The binder covers a patch of CopZ, a copper chaperone from Bacillales, where two helices and their adjoining loops lie side by side. One side of this surface presents cysteines, a histidine and small polar residues, while the other is rich in glutamate and aspartate.

Target sequence: MNETLKVQGMSCGHCVNAVESSVGGLQGVSSVKVDLEKGEVAVEYDTSKTSLDKIQETIEDQGYDVV

Starting design, an 82-residue minibinder: SPRAIIHAKVDEIEAKVRELMEKLKDEKDKRGASRQVMKELNARLDALSHYLVANGFSKKLVDEILIARQQGFAAEISAFFQ

Here is the predicted structure of the unmutated complex.
Amino acid sequence: MNETLKVQGMSCGHCVNAVESSVGGLQGVSSVKVDLEKGEVAVEYDTSKTSLDKIQETIEDQGYDVV
Amino acid sequence: SPRAIIHAKVDEIEAKVRELMEKLKDEKDKRGASRQVMKELNARLDALSHYLVANGFSKKLVDEILIARQQGFAAEISAFFQ
């Protein structure tokens, strides 16, 4: 499954690392790419192991808003 | 040294964020409180990063230190609100 989330509050390299590490650490996530200029997080994940809601919660726990 | 300056400025940010953590320590919504503190930390680190790079600090050095310091403090925040 491929989804792109719109995320506010990301503007520096430390936020890329925080999001990519936390989302990439979820079981079932095979790819995470942050585009700082667009404010987007592109994910590839296995719907039998995780969900878009879990990915969104993980990003929000890092202090960013998924819109 | 540039490293020492960056670490000292992060120490200042962490002190302010710890004040917010204490204000929120008794909130029933632990996840919401943790997210609020994480937002404050990230906003302050973001501002520090732009300030330092604008004042001639190496972006690579600033990123290196802030990535490591953010990771360590984020773990502290998470543990505090468990």

The binder meets CopZ through its helices 2 and 3. Each variant below is made from the parent, meaning the best design so far, and compared with it. All structures and binding effects here come from computation, and none has been measured.

Q: K39, in the binder's helix 2, rests against target G63 and forms a salt bridge with target D65. What does K39→D do?

A: Computed binding goes down sharply, and the variant cannot be placed reliably on the target. Reversing the charge probably turns attraction to D65 into repulsion. The starting design remains the parent.

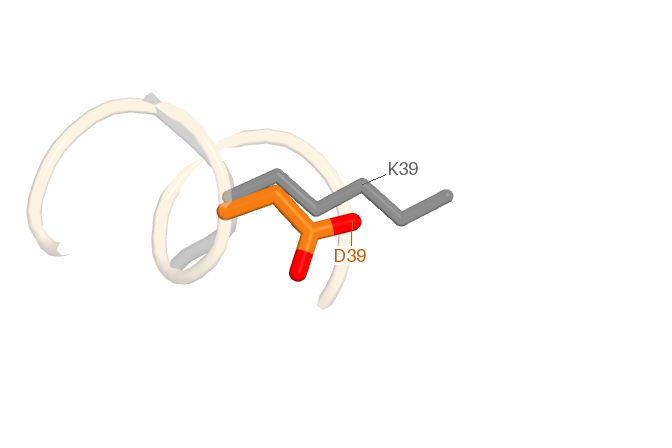
K39→D with the old binder laid onto the new pose; close-ups show old side chains in gray, new ones in orange and target residues in blue, though none is near enough to draw here. Only one of the repeated predictions is pictured each time, with dashes for its possible hydrogen bonds; a bond that most other predictions lack is treated as absent in the text.

Q: Binder M38 in helix 2 touches target Q62, while I67 in helix 3 lies against target G13, H14 and N17. How does M38→Y + I67→T fare?

A: It scores below the parent. Y38 still touches Q62, but T67 keeps only N17. Elsewhere, binder D46 and S49 gain contacts with target H14 and C12, respectively, while binder R31 stops resting against target E57. The smaller, polar threonine may cover its patch less well, though the tyrosine could also be responsible.

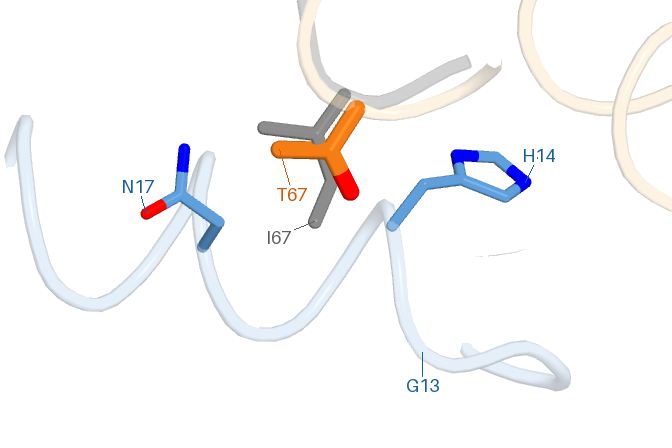
I67→T beside target G13, H14 and N17.

Q: What about M38→L + F80→L, which replaces the methionine beside target Q62 and a helix 3 phenylalanine with no lasting target contact?

A: This variant is predicted to bind more weakly. L38 still meets Q62, L80 stays out of contact, and binder R31 again loses its packing against target E57. Flexible methionine may fit better than branched leucine, but the two changes cannot be separated.

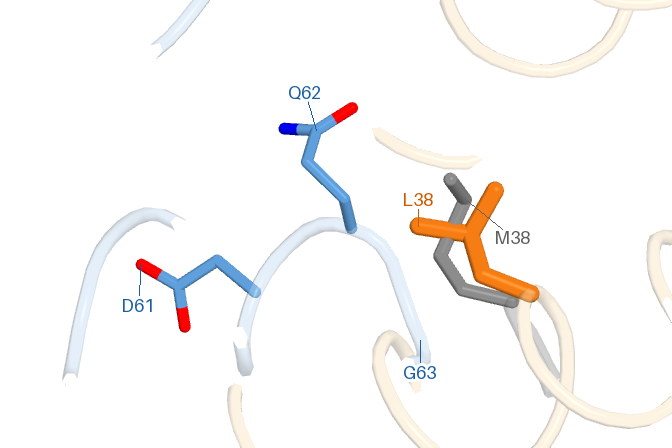
M38→L with target D61, Q62 and G63.

Q: Binder D46 in helix 2 hydrogen-bonds to target S11 and touches C12, whereas S78 in helix 3 has no regular partner on CopZ. What follows from D46→S + S78→A?

A: The pair is computed to be favorable, and both changes pass into the new parent. S46 keeps the S11 bond without touching C12, A78 remains off the interface, and binder R31 packs less against target E57. These contacts do not explain the gain. Removing a negative charge near an acidic target could help, as could alanine's preference for helices, but neither change is tested alone.

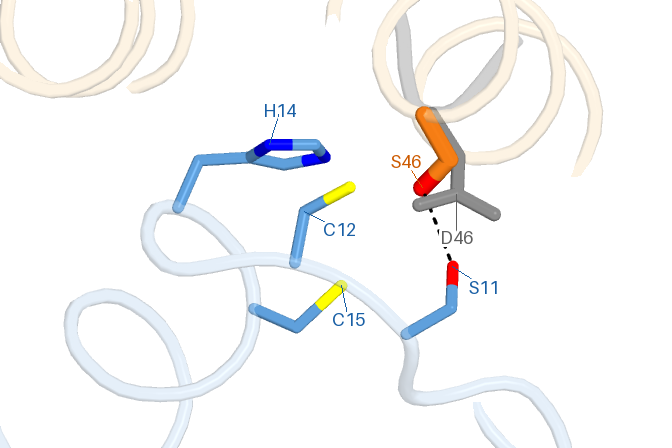
D46→S near target S11, C12, H14 and C15.

Q: The binder's S46 now supplies the hydrogen bond to target S11. What is the effect of S46→L?

A: It is predicted to diminish binding. Leucine leans on S11 and C12, and binder R31 regains its packing against target E57, but the hydrogen bond is gone. Nonpolar contact seems a poor substitute beside this loop.

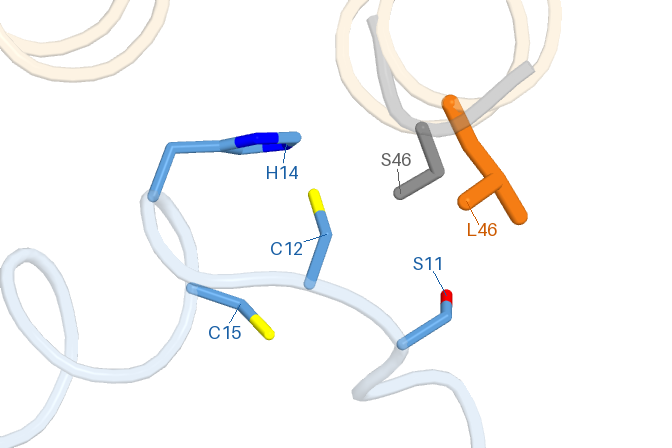
S46→L facing target S11, C12, H14 and C15.

Q: Binder Q70 in helix 3 only grazes target H14, A18 and Q62. Where does Q70→N land?

A: It scores above the parent and takes its place. Asparagine, the same amide on a shorter stem, brushes H14 and A18 and no longer reaches Q62. Such faint contacts offer no clear explanation.

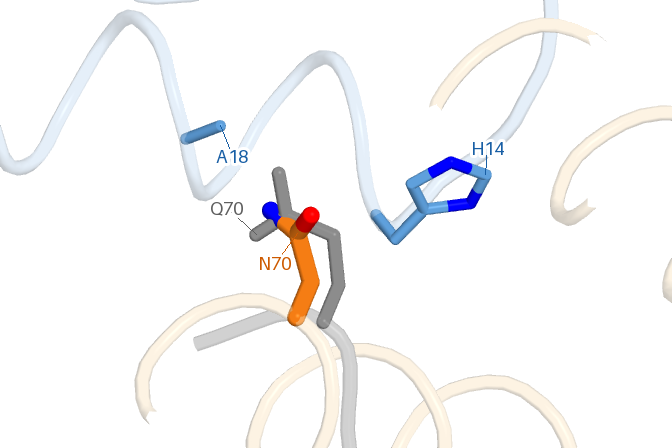
Q70→N next to target H14 and A18.

Q: Binder R44 in helix 2 makes no consistent target contact, and N70 skims target H14 and A18. What happens with R44→E + N70→H?

A: Computed binding is essentially unchanged, so neither change is kept. E44 finds no partner, H70 settles against H14, and binder Q71 loses a hydrogen bond to target N17. The gain and loss may offset each other.

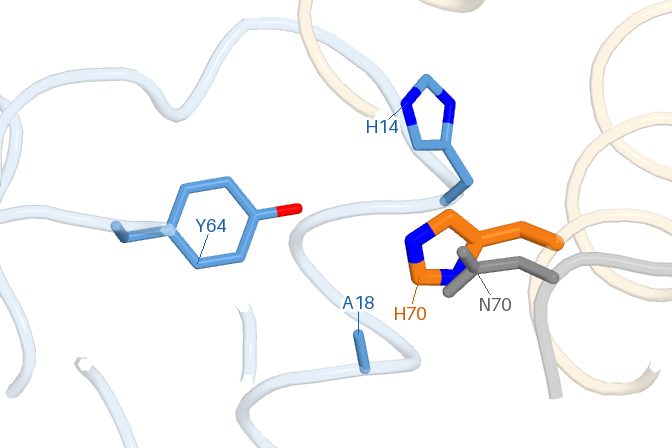
N70→H among target H14, A18 and Y64.

Q: R31, in the binder's helix 2, lies along target E57 and forms salt bridges with E57 and D61. How does R31→N compare?

A: The variant is predicted to bind far more weakly. N31 holds no lasting contact with CopZ, presumably because it lacks both the reach and the positive charge to engage those carboxylates.

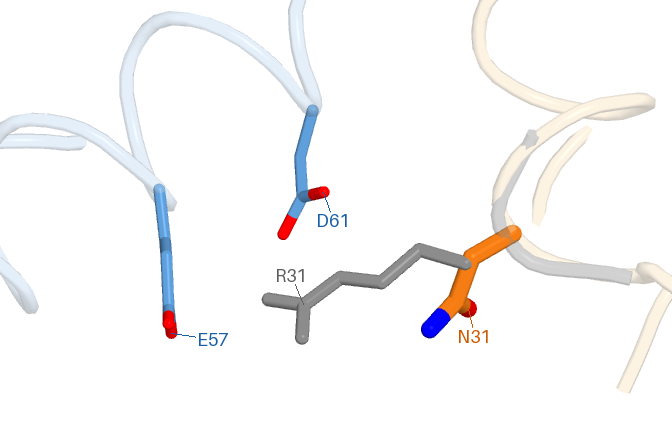
R31→N opposite target E57 and D61.

Q: Binder R35 in helix 2 packs and forms salt bridges with target E60 and D61, while K39 touches target G63 and pairs with D65. What comes of R35→N + K39→L?

A: The combination is computed to be strongly unfavorable, and no trustworthy bound arrangement emerges. Stripping two positive charges from opposite the acidic patch is the likely cause, although each change's share is unknown.

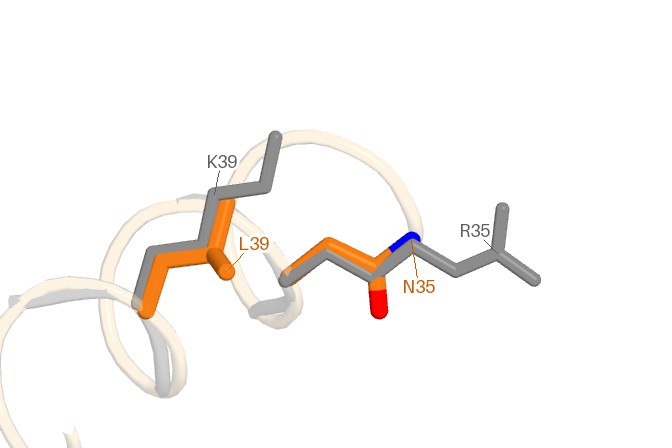
R35→N + K39→L, with the old binder overlaid on the new pose and no target residue near enough to draw.

Q: How does S46→F, placing an aromatic ring where the binder's serine hydrogen-bonds to target S11, turn out?

A: Computed binding goes down. F46 presses against target S11 and C12 without the hydrogen bond, and binder S49 and H50 lose contact with C12. As with leucine, the missing polar group probably matters, and the ring may also crowd its neighbors.

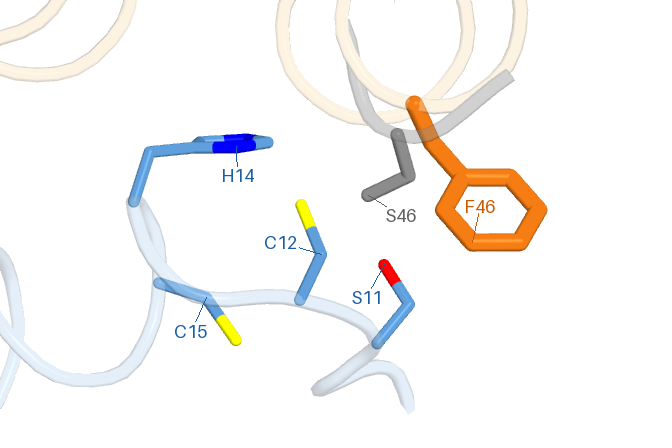
S46→F alongside target S11, C12, H14 and C15.

Q: And S46→Q, which swaps that same partner of target S11 for a long amide?

A: It scores about level with the parent, which keeps serine. Q46 hydrogen-bonds to target S11 and the backbone of G9 and S11, and lies against S11, C12 and C15. Binder N42 meanwhile trades its hydrogen bond to target Y64 for one to the G63 backbone. The cost of immobilizing a flexible side chain may cancel the added contacts.

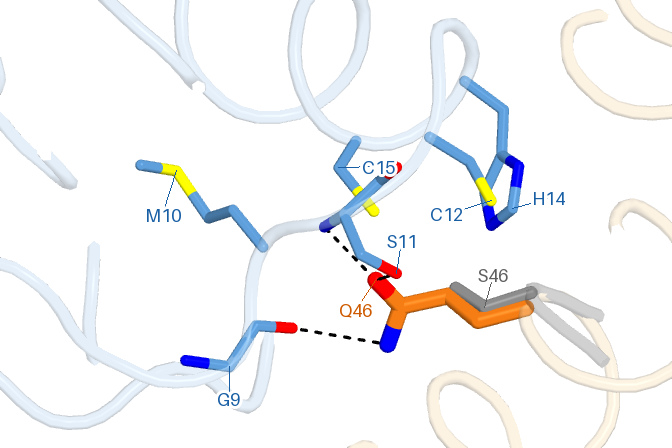
S46→Q with target G9, M10, S11, C12, H14 and C15.

Q: What does a shorter amide, S46→N, do in place of the serine bonded to target S11?

A: Predicted binding holds steady, and serine stays. N46 hydrogen-bonds to target S11, H14 and the G9 backbone, and touches C12. Binder H50 gains a bond to S11, while N42 makes the same trade as before. A neutral group that bonds to S11 appears to be enough here.

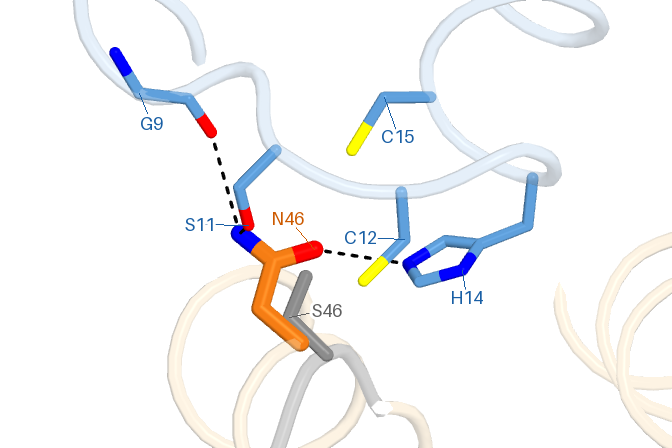
S46→N beside target G9, S11, C12, H14 and C15.

Q: Binder A74 in helix 3 has no persistent contact with CopZ. What does A74→R bring?

A: It is predicted to boost binding, and this variant becomes the parent. R74 reaches target A18 and Q62, hydrogen-bonding to both the side chain and backbone of Q62. Binder N42 also gains a bond to the target's G63 backbone. Arginine probably spans a gap that alanine cannot, and its charge may suit the acidic surface nearby.

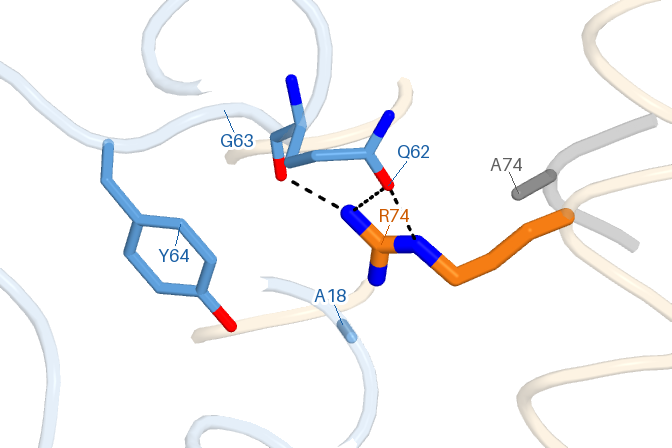
A74→R with target A18, Q62, G63 and Y64.

Q: Binder R35 still forms its salt bridges with target E60 and D61. What is the result of R35→F?

A: The variant scores far below the parent. F35 touches target G63 instead of the acids, and binder K39 loses its own G63 contact. Binder S46 picks up a hydrogen bond to target H14, apparently little compensation for the lost charge pairing.

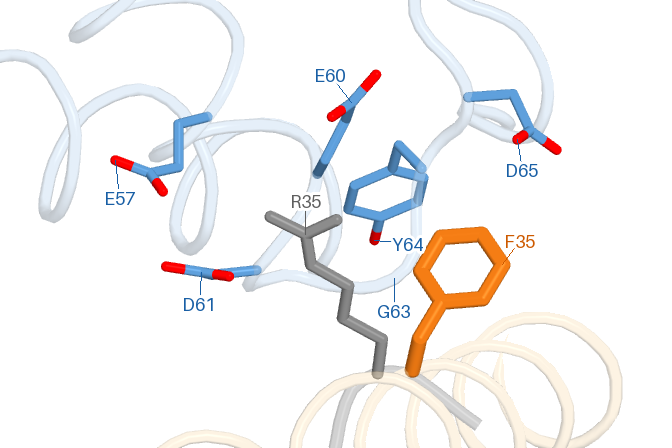
R35→F near target E57, E60, D61, G63, Y64 and D65.

Q: How does R35→K fare, exchanging the arginine paired with target E60 and D61 for another positive residue?

A: It is computed to be unfavorable, though less so than phenylalanine. K35 lies against both acids without forming the salt bridges, and binder S46 again bonds to target H14. Charge alone seems insufficient: arginine's longer reach and broad guanidinium group probably allow pairing that lysine misses.

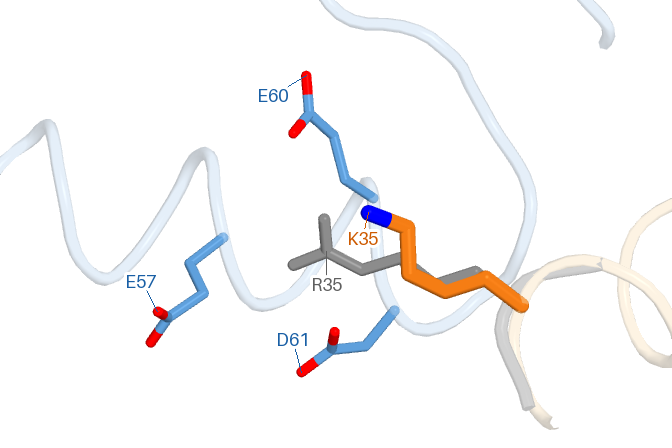
R35→K facing target E57, E60 and D61.

Q: Binder H50 in helix 2 sits against target C12. What happens with H50→I?

A: Computed binding stays about the same, and histidine is retained. I50 makes only glancing contact with C12, suggesting that close packing here contributes little.

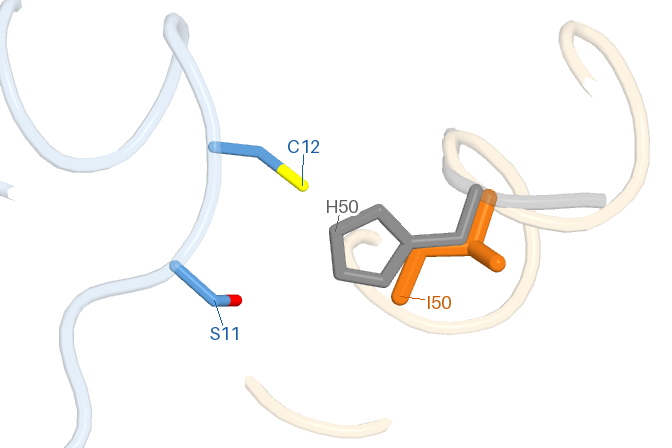
H50→I next to target S11 and C12.

Q: What about R35→L, which puts an aliphatic side chain where the binder's arginine bridges target E60 and D61?

A: Leucine is predicted to diminish binding greatly. L35 just brushes target E60 and G63, and binder R31 loses its packing against target E57. As with the other replacements at this position, the missing salt bridges are the likely reason.

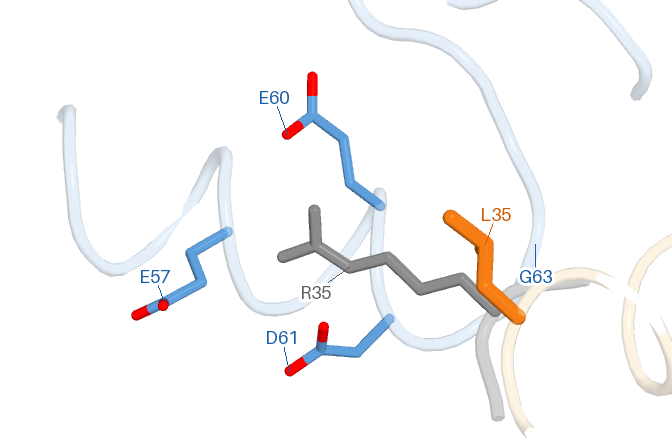
R35→L opposite target E57, E60, D61 and G63.

The best design overall carries D46→S + Q70→N + A74→R + S78→A. It is predicted to bind far more tightly than the starting design, and its interface is modelled with confidence.

Its sequence: SPRAIIHAKVDEIEAKVRELMEKLKDEKDKRGASRQVMKELNARLSALSHYLVANGFSKKLVDEILIARNQGFRAEIAAFFQ

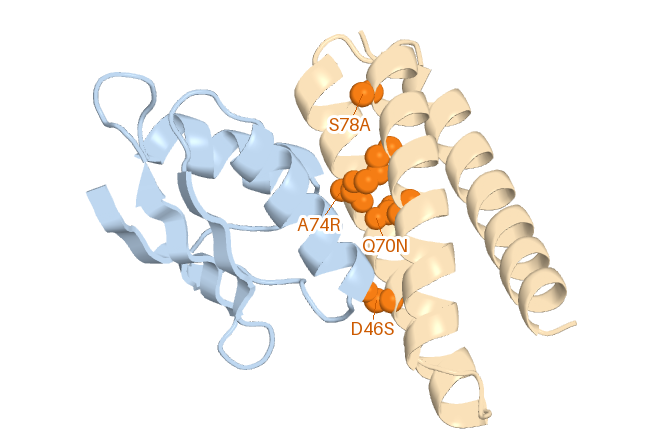
The whole final complex, with the target in pale blue, the binder in pale orange and side chains that differ from the start as orange spheres.

The predictions favor, above all, a row of positive side chains on binder helix 2 facing the acidic side of CopZ: R31 toward E57 and D61, R35 toward E60 and D61, and K39 toward D65. Variants that neutralize or reverse these charges suffer the largest computed losses, and at position 35 even lysine falls short of arginine.

Across the rest of the modelled interface, binder M38 meets target Q62, N42 bonds to target Y64 and the neighboring backbone, and L45, L66 and I67 surround target H14. Of these, only M38 and I67 are varied, always in paired changes, so the case for keeping them is tentative. On helix 3, the predictions prefer asparagine to glutamine at 70 and favor an arginine at 74 that reaches target Q62.

At binder position 46, they favor a neutral, polar side chain able to hydrogen-bond to target S11, with serine, asparagine and glutamine performing alike, while position 50 tolerates either histidine or isoleucine. They argue against bulky nonpolar groups at 46 and, more broadly, against trading a salt bridge or hydrogen bond for hydrophobic contact on this polar surface.